Mutations in a minibinder against a DUF4830 domain-containing protein

The target was a DUF4830 domain-containing protein from Bacillales, possibly a single domain of it: MILAACASQNIDKEHLAYIENLGWTIQSFDSTEQVTLALAPETIANYEEATITFIEEYIGKEVTITSYTLKEKDPENDQLLVYIYEHQGEIIGTIGKIQNATPGIFNPANKAGLEIQFF

The starting minibinder was: GEFGFVADLKNFPKYKEKLDEMLREAGLSSIDELVDEIEVGKSRDYDFEFKGKKFRIRLLRKPPDESTSPYRVTLWS

Structure prediction before any mutation:
Amino acid sequence: MILAACASQNIDKEHLAYIENLGWTIQSFDSTEQVTLALAPETIANYEEATITFIEEYIGKEVTITSYTLKEKDPENDQLLVYIYEHQGEIIGTIGKIQNATPGIFNPANKAGLEIQFF
Amino acid sequence: GEFGFVADLKNFPKYKEKLDEMLREAGLSSIDELVDEIEVGKSRDYDFEFKGKKFRIRLLRKPPDESTSPYRVTLWS
Repeated sequence: MILAACASQNIDKEHLAYIENLGWTIQSFDSTEQVTLALAPETIANYEEATITFIEEYIGKEVTITSYTLKEKDPENDQLLVYIYEHQGEIIGTIGKIQNATPGIFNPANKAGLEIQFF
Repeated sequence: GEFGFVADLKNFPKYKEKLDEMLREAGLSSIDELVDEIEVGKSRDYDFEFKGKKFRIRLLRKPPDESTSPYRVTLWS
């Protein structure tokens, strides 16, 4: 009986492969949007501190941002989100979000250090 | 890329509990005790090992504010 997985069956295969290669499991698709990338200085500083370095080069450019919910949970048993950024049809990077934290960002590119205890 | 994590943890007792556990196993004081030693508006980095992996935690002690967490945590591995 497969009731909760219907939305996940339509996950973009390139996105699935990319996220699984980083060590995460996509539970479901949330949304996608196309925007001209604009970031406040504080947001840029938070990303840099979280070792998220790909994004500054794309400020002012059109990007597609696709959000997925991960199967992994945080210590509060809350959802983790991942945002896949694309420019001109290519994945340029990812940003992780802890649903209820501020800023609550993490770098999804390497989960190995905390997977056994933290996520 | 290394794992990075940035959050204000005001209402996240399980995160704090897990971080405190990691710090204590590594022979360090709790987050509250460490933050208490940091000048308001400043940060301090602590390197430690947990279960064979190296981490760095940065604790930023925030100025007093009615609506925000008294500290911010950044964790790398």

All structures and binding outcomes here were predicted by computation, and none was measured.

The first mutant carried Y15R and K18R in the binder's first helix. Tyr15 had hydrogen-bonded to target Asp74 and lain against Pro75, Glu76, Ile98 and Phe118, while binder Lys18 had touched target Pro75, Phe118 and the Gln117 backbone. The modelled interface deteriorated sharply from the starting design, leaving no reliable binding arrangement. Arginine at position 15 may have been too polar for this partly hydrophobic patch.

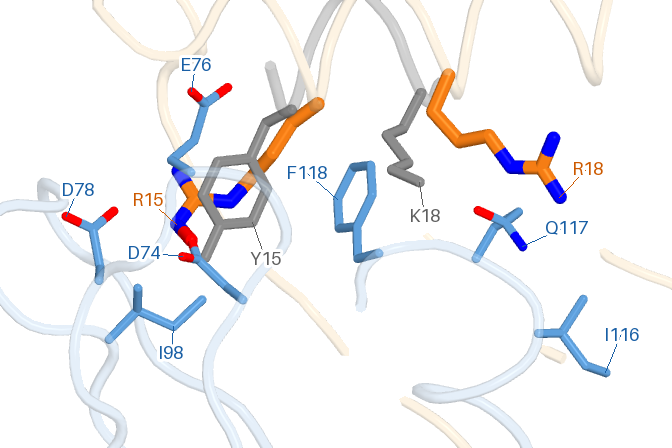
Y15R and K18R near target Asp74, Glu76 and Phe118, with old side chains gray, new ones orange and target residues blue. Here and below, any dashes link polar atoms that lie close in one sampled model; the text goes by what most predictions agree on, which may be fewer bonds.

F3L and R58N altered the binder's first and third strands. Phe3 had rested against target Asn110 and Leu114, and Arg58 had formed a salt bridge with target Glu49. The predicted effect was strongly negative, and the binder could not be placed with confidence. Either the smaller hydrophobic side chain or the lost charge pair could have been responsible.

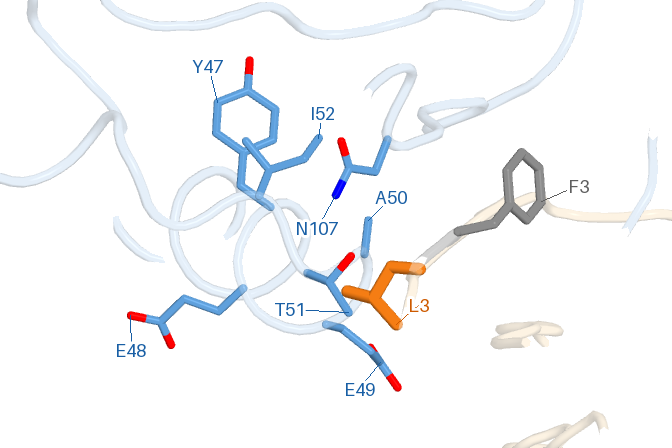
F3L laid onto the earlier design's pose, with target Glu49, Thr51 and Asn107.

Y15K and L19E put charges into the first helix, replacing Tyr15, with its contacts around target Pro75 and Ile98, and Leu19, which had leaned on target Phe118. This mutant was expected to be a weaker binder. Its contacts were uncertain, but burying charges against nonpolar residues probably carried a cost.

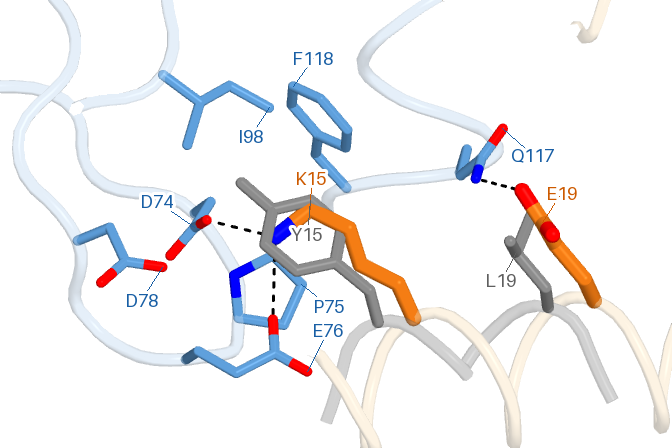
Y15K and L19E with target Asp74, Pro75, Ile98 and Phe118.

G4R and V6E changed the first strand. Binder Gly4 had made backbone hydrogen bonds with target Asn107, and binder Val6 with target Gly104 and Ile105, while the valine side chain met Glu49, Ala50 and Pro103. The modelled interface deteriorated greatly, and no dependable complex emerged. Arginine may have crowded the paired backbones, or glutamate may have been repelled by target Glu49.

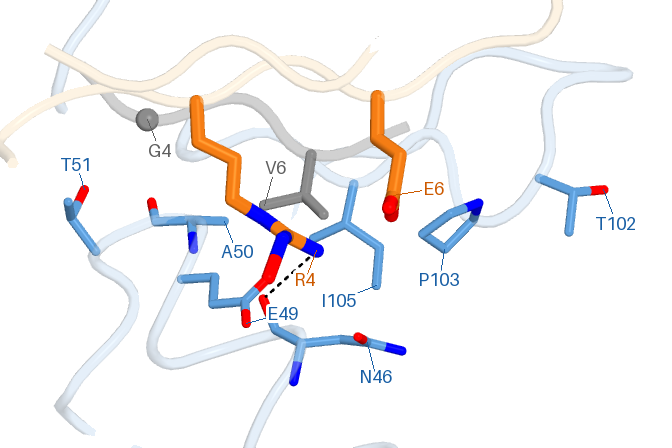
G4R and V6E with target Glu49, Ala50, Pro103 and Ile105.

F12N and F50K replaced two binder rings. Phe12, in a loop, had contacted target Glu76, Asn100 and Ala101, and Phe50, in the second strand, had contacted target Gln117. The predicted effect was negative. With no trustworthy structure to inspect, lost packing at either site was only a possible explanation.

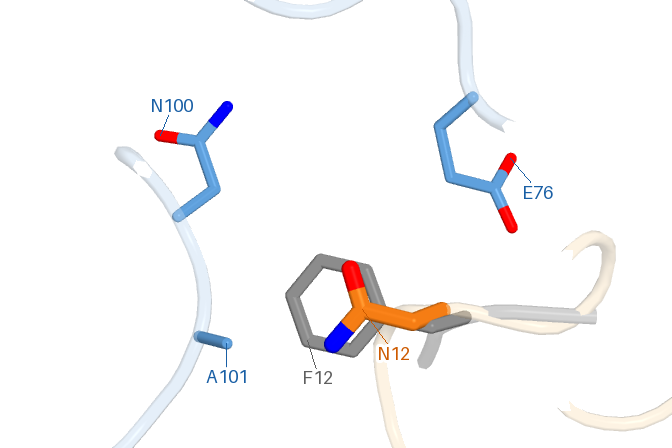
F12N superimposed on the earlier design's pose, with target Glu76, Asn100 and Ala101.

V6L alone lengthened the binder side chain beside target Glu49, Ala50 and Pro103. Predicted binding was essentially unchanged, so the starting design remained the best design so far. Leu6 kept the backbone hydrogen bonds and reached target Asn46 in place of Ala50, while binder Phe3 lost target Asn110 and binder Tyr15 lost target Ile98. The site apparently tolerated a larger aliphatic residue without benefiting from it.

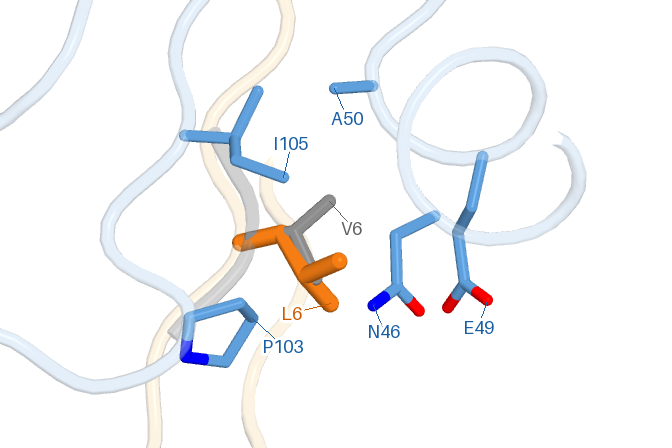
V6L with target Asn46, Glu49, Ala50 and Pro103.

F5L was paired with K18Y. Phe5, in the binder's first strand, had packed against target Ile98, and Lys18 had stretched past target Pro75 and Phe118 to the Gln117 backbone. A weaker binder was predicted, with no clear position on the target. Leucine may have fitted the space poorly, or tyrosine may have failed to replace the flexible lysine.

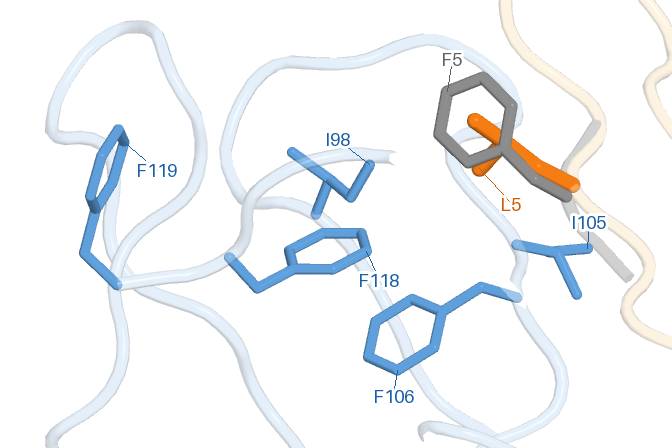
F5L with target Ile98, Phe106 and Phe118.

K51Y and L75F added aromatic rings to the binder. Lys51, in a loop, had touched target Ile116, whereas Leu75, in the fourth strand, had no persistent target contact. The modelled interface deteriorated. No reliable contacts were available to explain why.

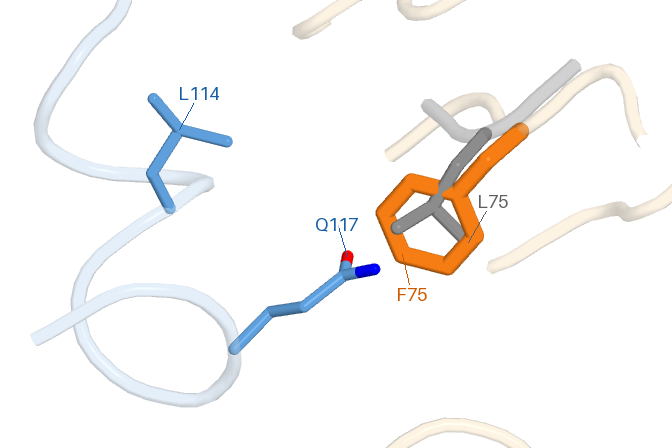
L75F with target Leu114 and Gln117.

F5Y added just a hydroxyl to the binder ring that lay against target Ile98. This mutant was expected to be a much weaker binder, and its placement became uncertain. Because the mutation stood alone, the effect belonged to position 5. The hydroxyl probably entered a close, nonpolar space without room or a hydrogen-bond partner.

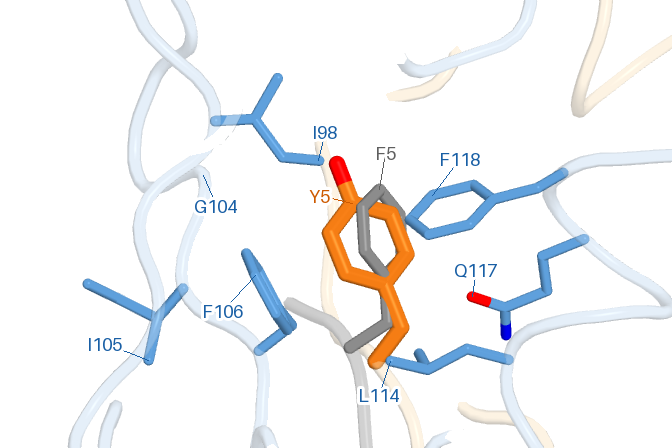
F5Y with target Ile98, Phe106, Leu114 and Phe118.

D8L came with Y15T. Asp8, in a binder loop, had touched target Thr102 and bonded to it backbone to backbone, while Tyr15 had spanned target Asp74, Ile98 and Phe118. The predicted effect was large and negative, with no credible bound structure. Threonine is short and tends to disfavor helices, and leucine might also have disturbed the loop.

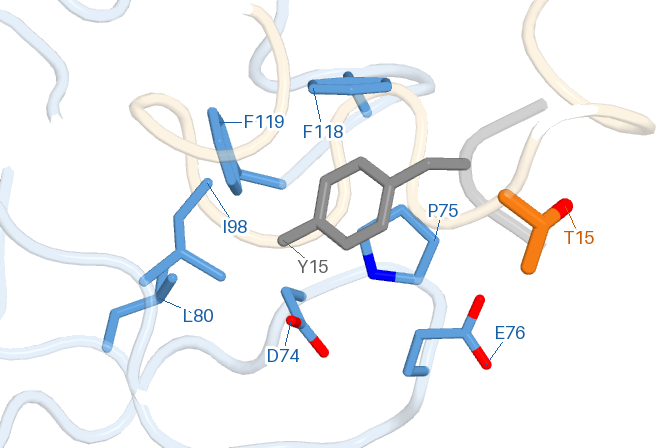
Y15T laid onto the earlier design's pose, with target Asp74, Pro75, Ile98 and Phe118.

K14D and T74K changed charges at two binder sites. Lys14, in the first helix, had lain along target Pro75 and Glu76, and Thr74, in the fourth strand, had hydrogen-bonded to target Glu49. The modelled interface deteriorated severely, and its geometry was unresolved. Aspartate may have repelled target Glu76, while lysine, despite its suitable charge, may have been too long beside Glu49.

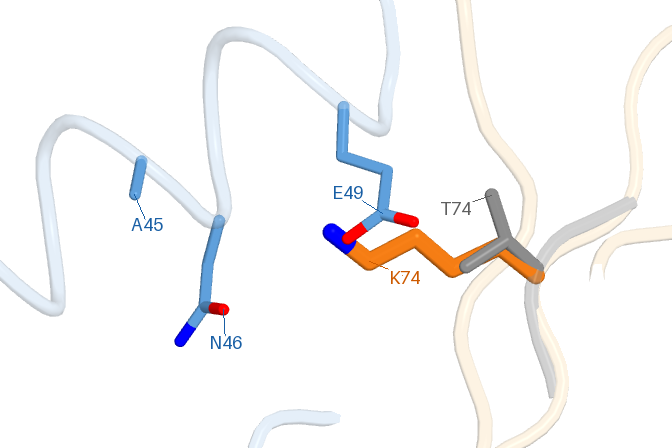
T74K superimposed on the earlier design's pose, with target Ala45, Asn46 and Glu49.

R72K and L75Y both fell in the binder's fourth strand. Arg72 had hydrogen-bonded to target Asn46 and touched Pro103, while binder Leu75 had no lasting partner. The mutant was expected to bind more weakly and gave no convincing complex, so the starting design still stood. Lysine kept the charge but perhaps lacked arginine's reach, or the ring at position 75 may have been too bulky.

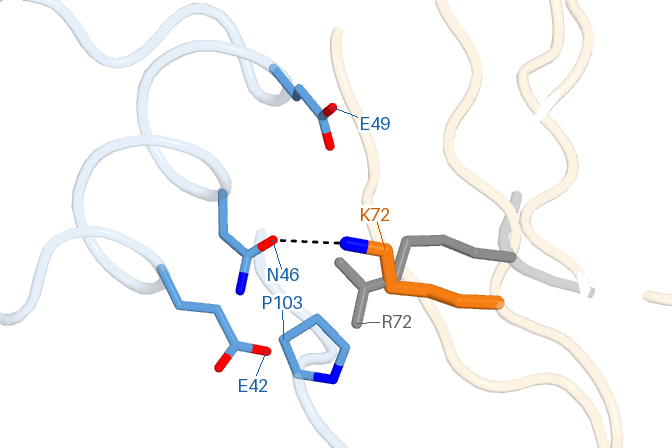
R72K with target Asn46, Glu49 and Pro103.

Y15M and L19F changed the first helix, where Tyr15 had bonded to target Asp74 amid broad packing and Leu19 had met target Phe118. The modelled interface improved greatly, and this became the best design so far. Met15 kept the contact with target Pro75 and the backbone hydrogen bond to Glu76, but gave up Asp74. Binder Phe19 lay against target Phe118, now joined by binder Met22. Binder Phe12 gained target Ile98, and binder Val6 lost target Ala50. The helix may have settled better onto the hydrophobic surface, although neither mutation could be credited alone.

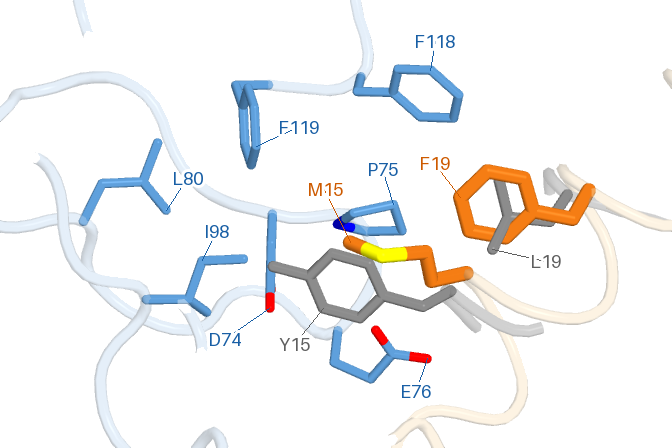
Y15M and L19F with target Pro75, Glu76, Ile98 and Phe118.

On that background, F12K replaced the loop ring that had touched target Glu76, Ile98, Asn100 and Ala101. A stronger binder was predicted, and the mutation was carried forward. Lys12 formed salt bridges with target Asp74 and Asp78, hydrogen-bonded to the Gln99 backbone, and kept the old packing except with Ile98, which binder Met15 now reached. Binder Arg72 traded target Pro103 for a salt bridge with Glu49. Lysine probably suited the site because its hydrocarbon stem preserved packing while its tip met the acidic loop, a combination asparagine could not offer.

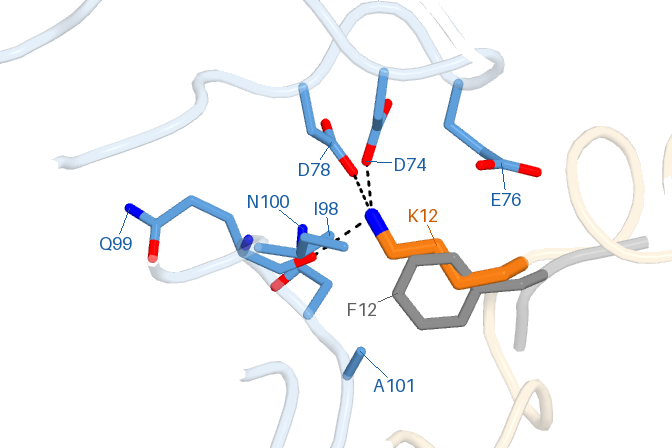
F12K with target Asp74, Glu76, Asp78 and Gln99.

R72Y and T74H placed rings in the fourth strand, where Arg72 had bonded to target Asn46 and Glu49, and Thr74 to the same glutamate. The predicted effect was negative, and neither was kept. His74 retained the hydrogen bond to target Glu49, but Tyr72 only rested on target Pro103. Binder Phe5 also lost target Phe106, and binder Lys53 lost target Gly113. Losing arginine's polar contacts was a plausible cause, though it was not isolated.

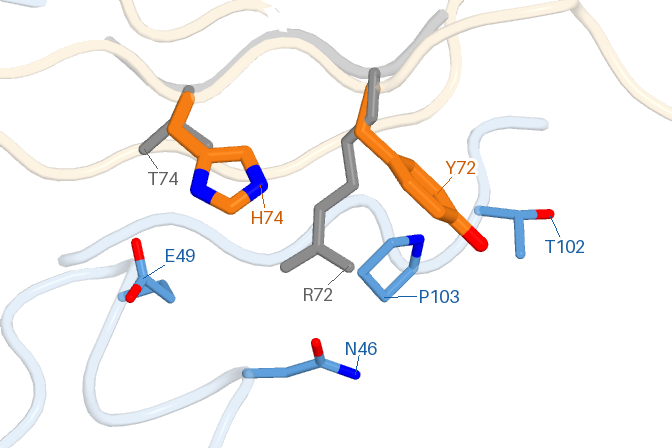
R72Y and T74H with target Asn46, Glu49 and Pro103.

K51N changed a binder loop lysine that had no stable target contact in the best design so far. The predicted effect was neutral, and lysine stayed. Asn51 only grazed target Glu115, while contacts from binder Val6 to target Ala50 and from binder Lys53 to target Gly113 disappeared. The position seemed to contribute little.

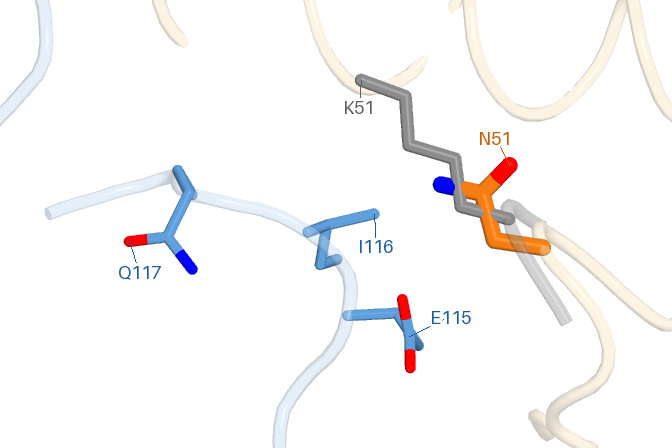
K51N with target Glu115, Ile116 and Gln117.

E2K was combined with F19L, which restored the original leucine. Glu2, near the binder's amino terminus, had bonded through its backbone to target Thr51 and Asn107, and Phe19 had contacted target Phe118. The mutant was expected to bind about as well and was not adopted. Lys2 merely brushed target Thr51, Asn107 and Asn110, and Leu19 still reached target Phe118. Unless the mutations offset each other, either hydrophobic residue served at position 19, suggesting that Met15 had mattered more in the earlier pair.

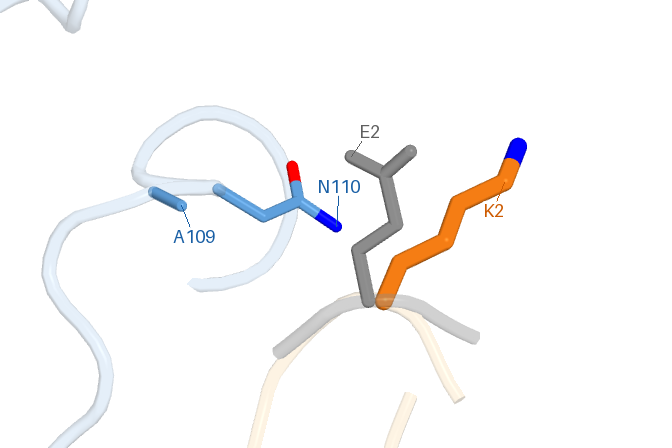
E2K with target Ala109 and Asn110.

F5M and E21T altered the binder's first strand and first helix. Phe5 had lain against target Ile98 and Phe106, while Glu21 had no consistent target contact. The modelled interface improved, and both mutations were kept. Met5 touched the same residues as the ring, Thr21 still had no steady partner, and binder Asp8 gained a backbone hydrogen bond with target Ala101. Flexible, unbranched methionine may have fitted better than a ring or leucine, but an indirect effect of Thr21 could not be excluded.

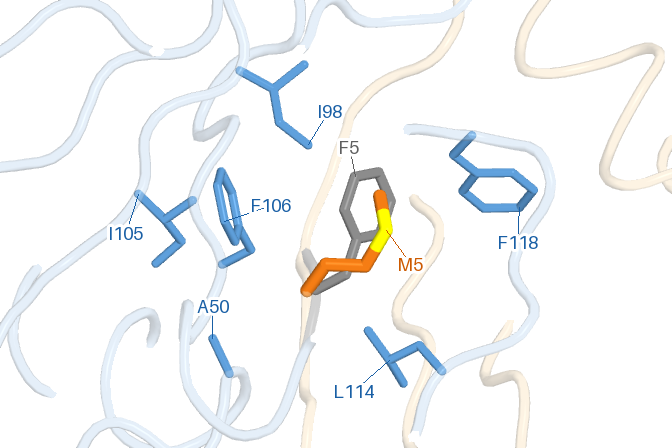
F5M with target Ile98, Phe106 and Phe118.

The best design overall carried F5M, F12K, Y15M, L19F and E21T. It had a confidently modelled interface and was expected to be a much stronger binder than the starting design.

Its sequence was: GEFGMVADLKNKPKMKEKFDTMLREAGLSSIDELVDEIEVGKSRDYDFEFKGKKFRIRLLRKPPDESTSPYRVTLWS

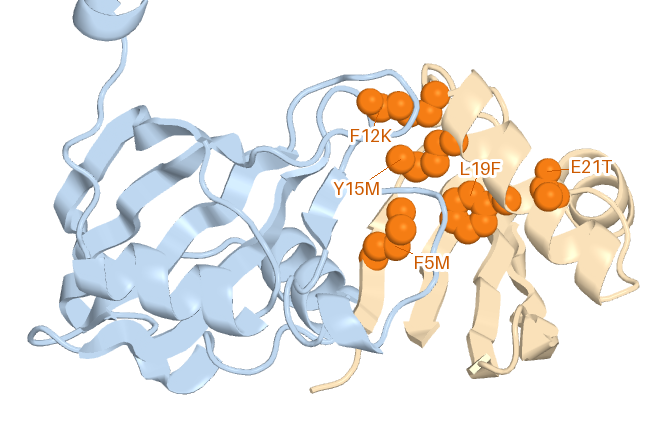
The whole final complex, with the target pale blue, the binder pale orange and side chains that differ from the start as orange spheres.

The predictions favored a binder whose first strand and following loop paired with the target backbone between Ala101 and Asn107, through binder Gly4, Val6 and Asp8. Valine or leucine served at position 6. Position 5 called for a nonpolar side chain against target Ile98 and Phe106, with methionine in the best design.

They also favored a hydrophobic helix face, with binder Met15 against target Pro75, and with Met22 and either phenylalanine or leucine at position 19 against target Phe118. Binder Lys14 and Lys18 added packing alongside. The clearest gain from a single mutation came from binder Lys12, which reached target Asp74 and Asp78. On the fourth strand, the preferred designs kept Arg72 and Thr74 for polar contacts around target Asn46 and Glu49.

The clearest thing to avoid was tyrosine at binder position 5. With less certainty, because the mutations came in pairs, the predictions also disfavored charged or short polar residues at position 15, acidic residues at 6, 14 and 19, arginine at 4, aromatic rings at 75, and replacement of Phe3, Arg58, Arg72 or Thr74.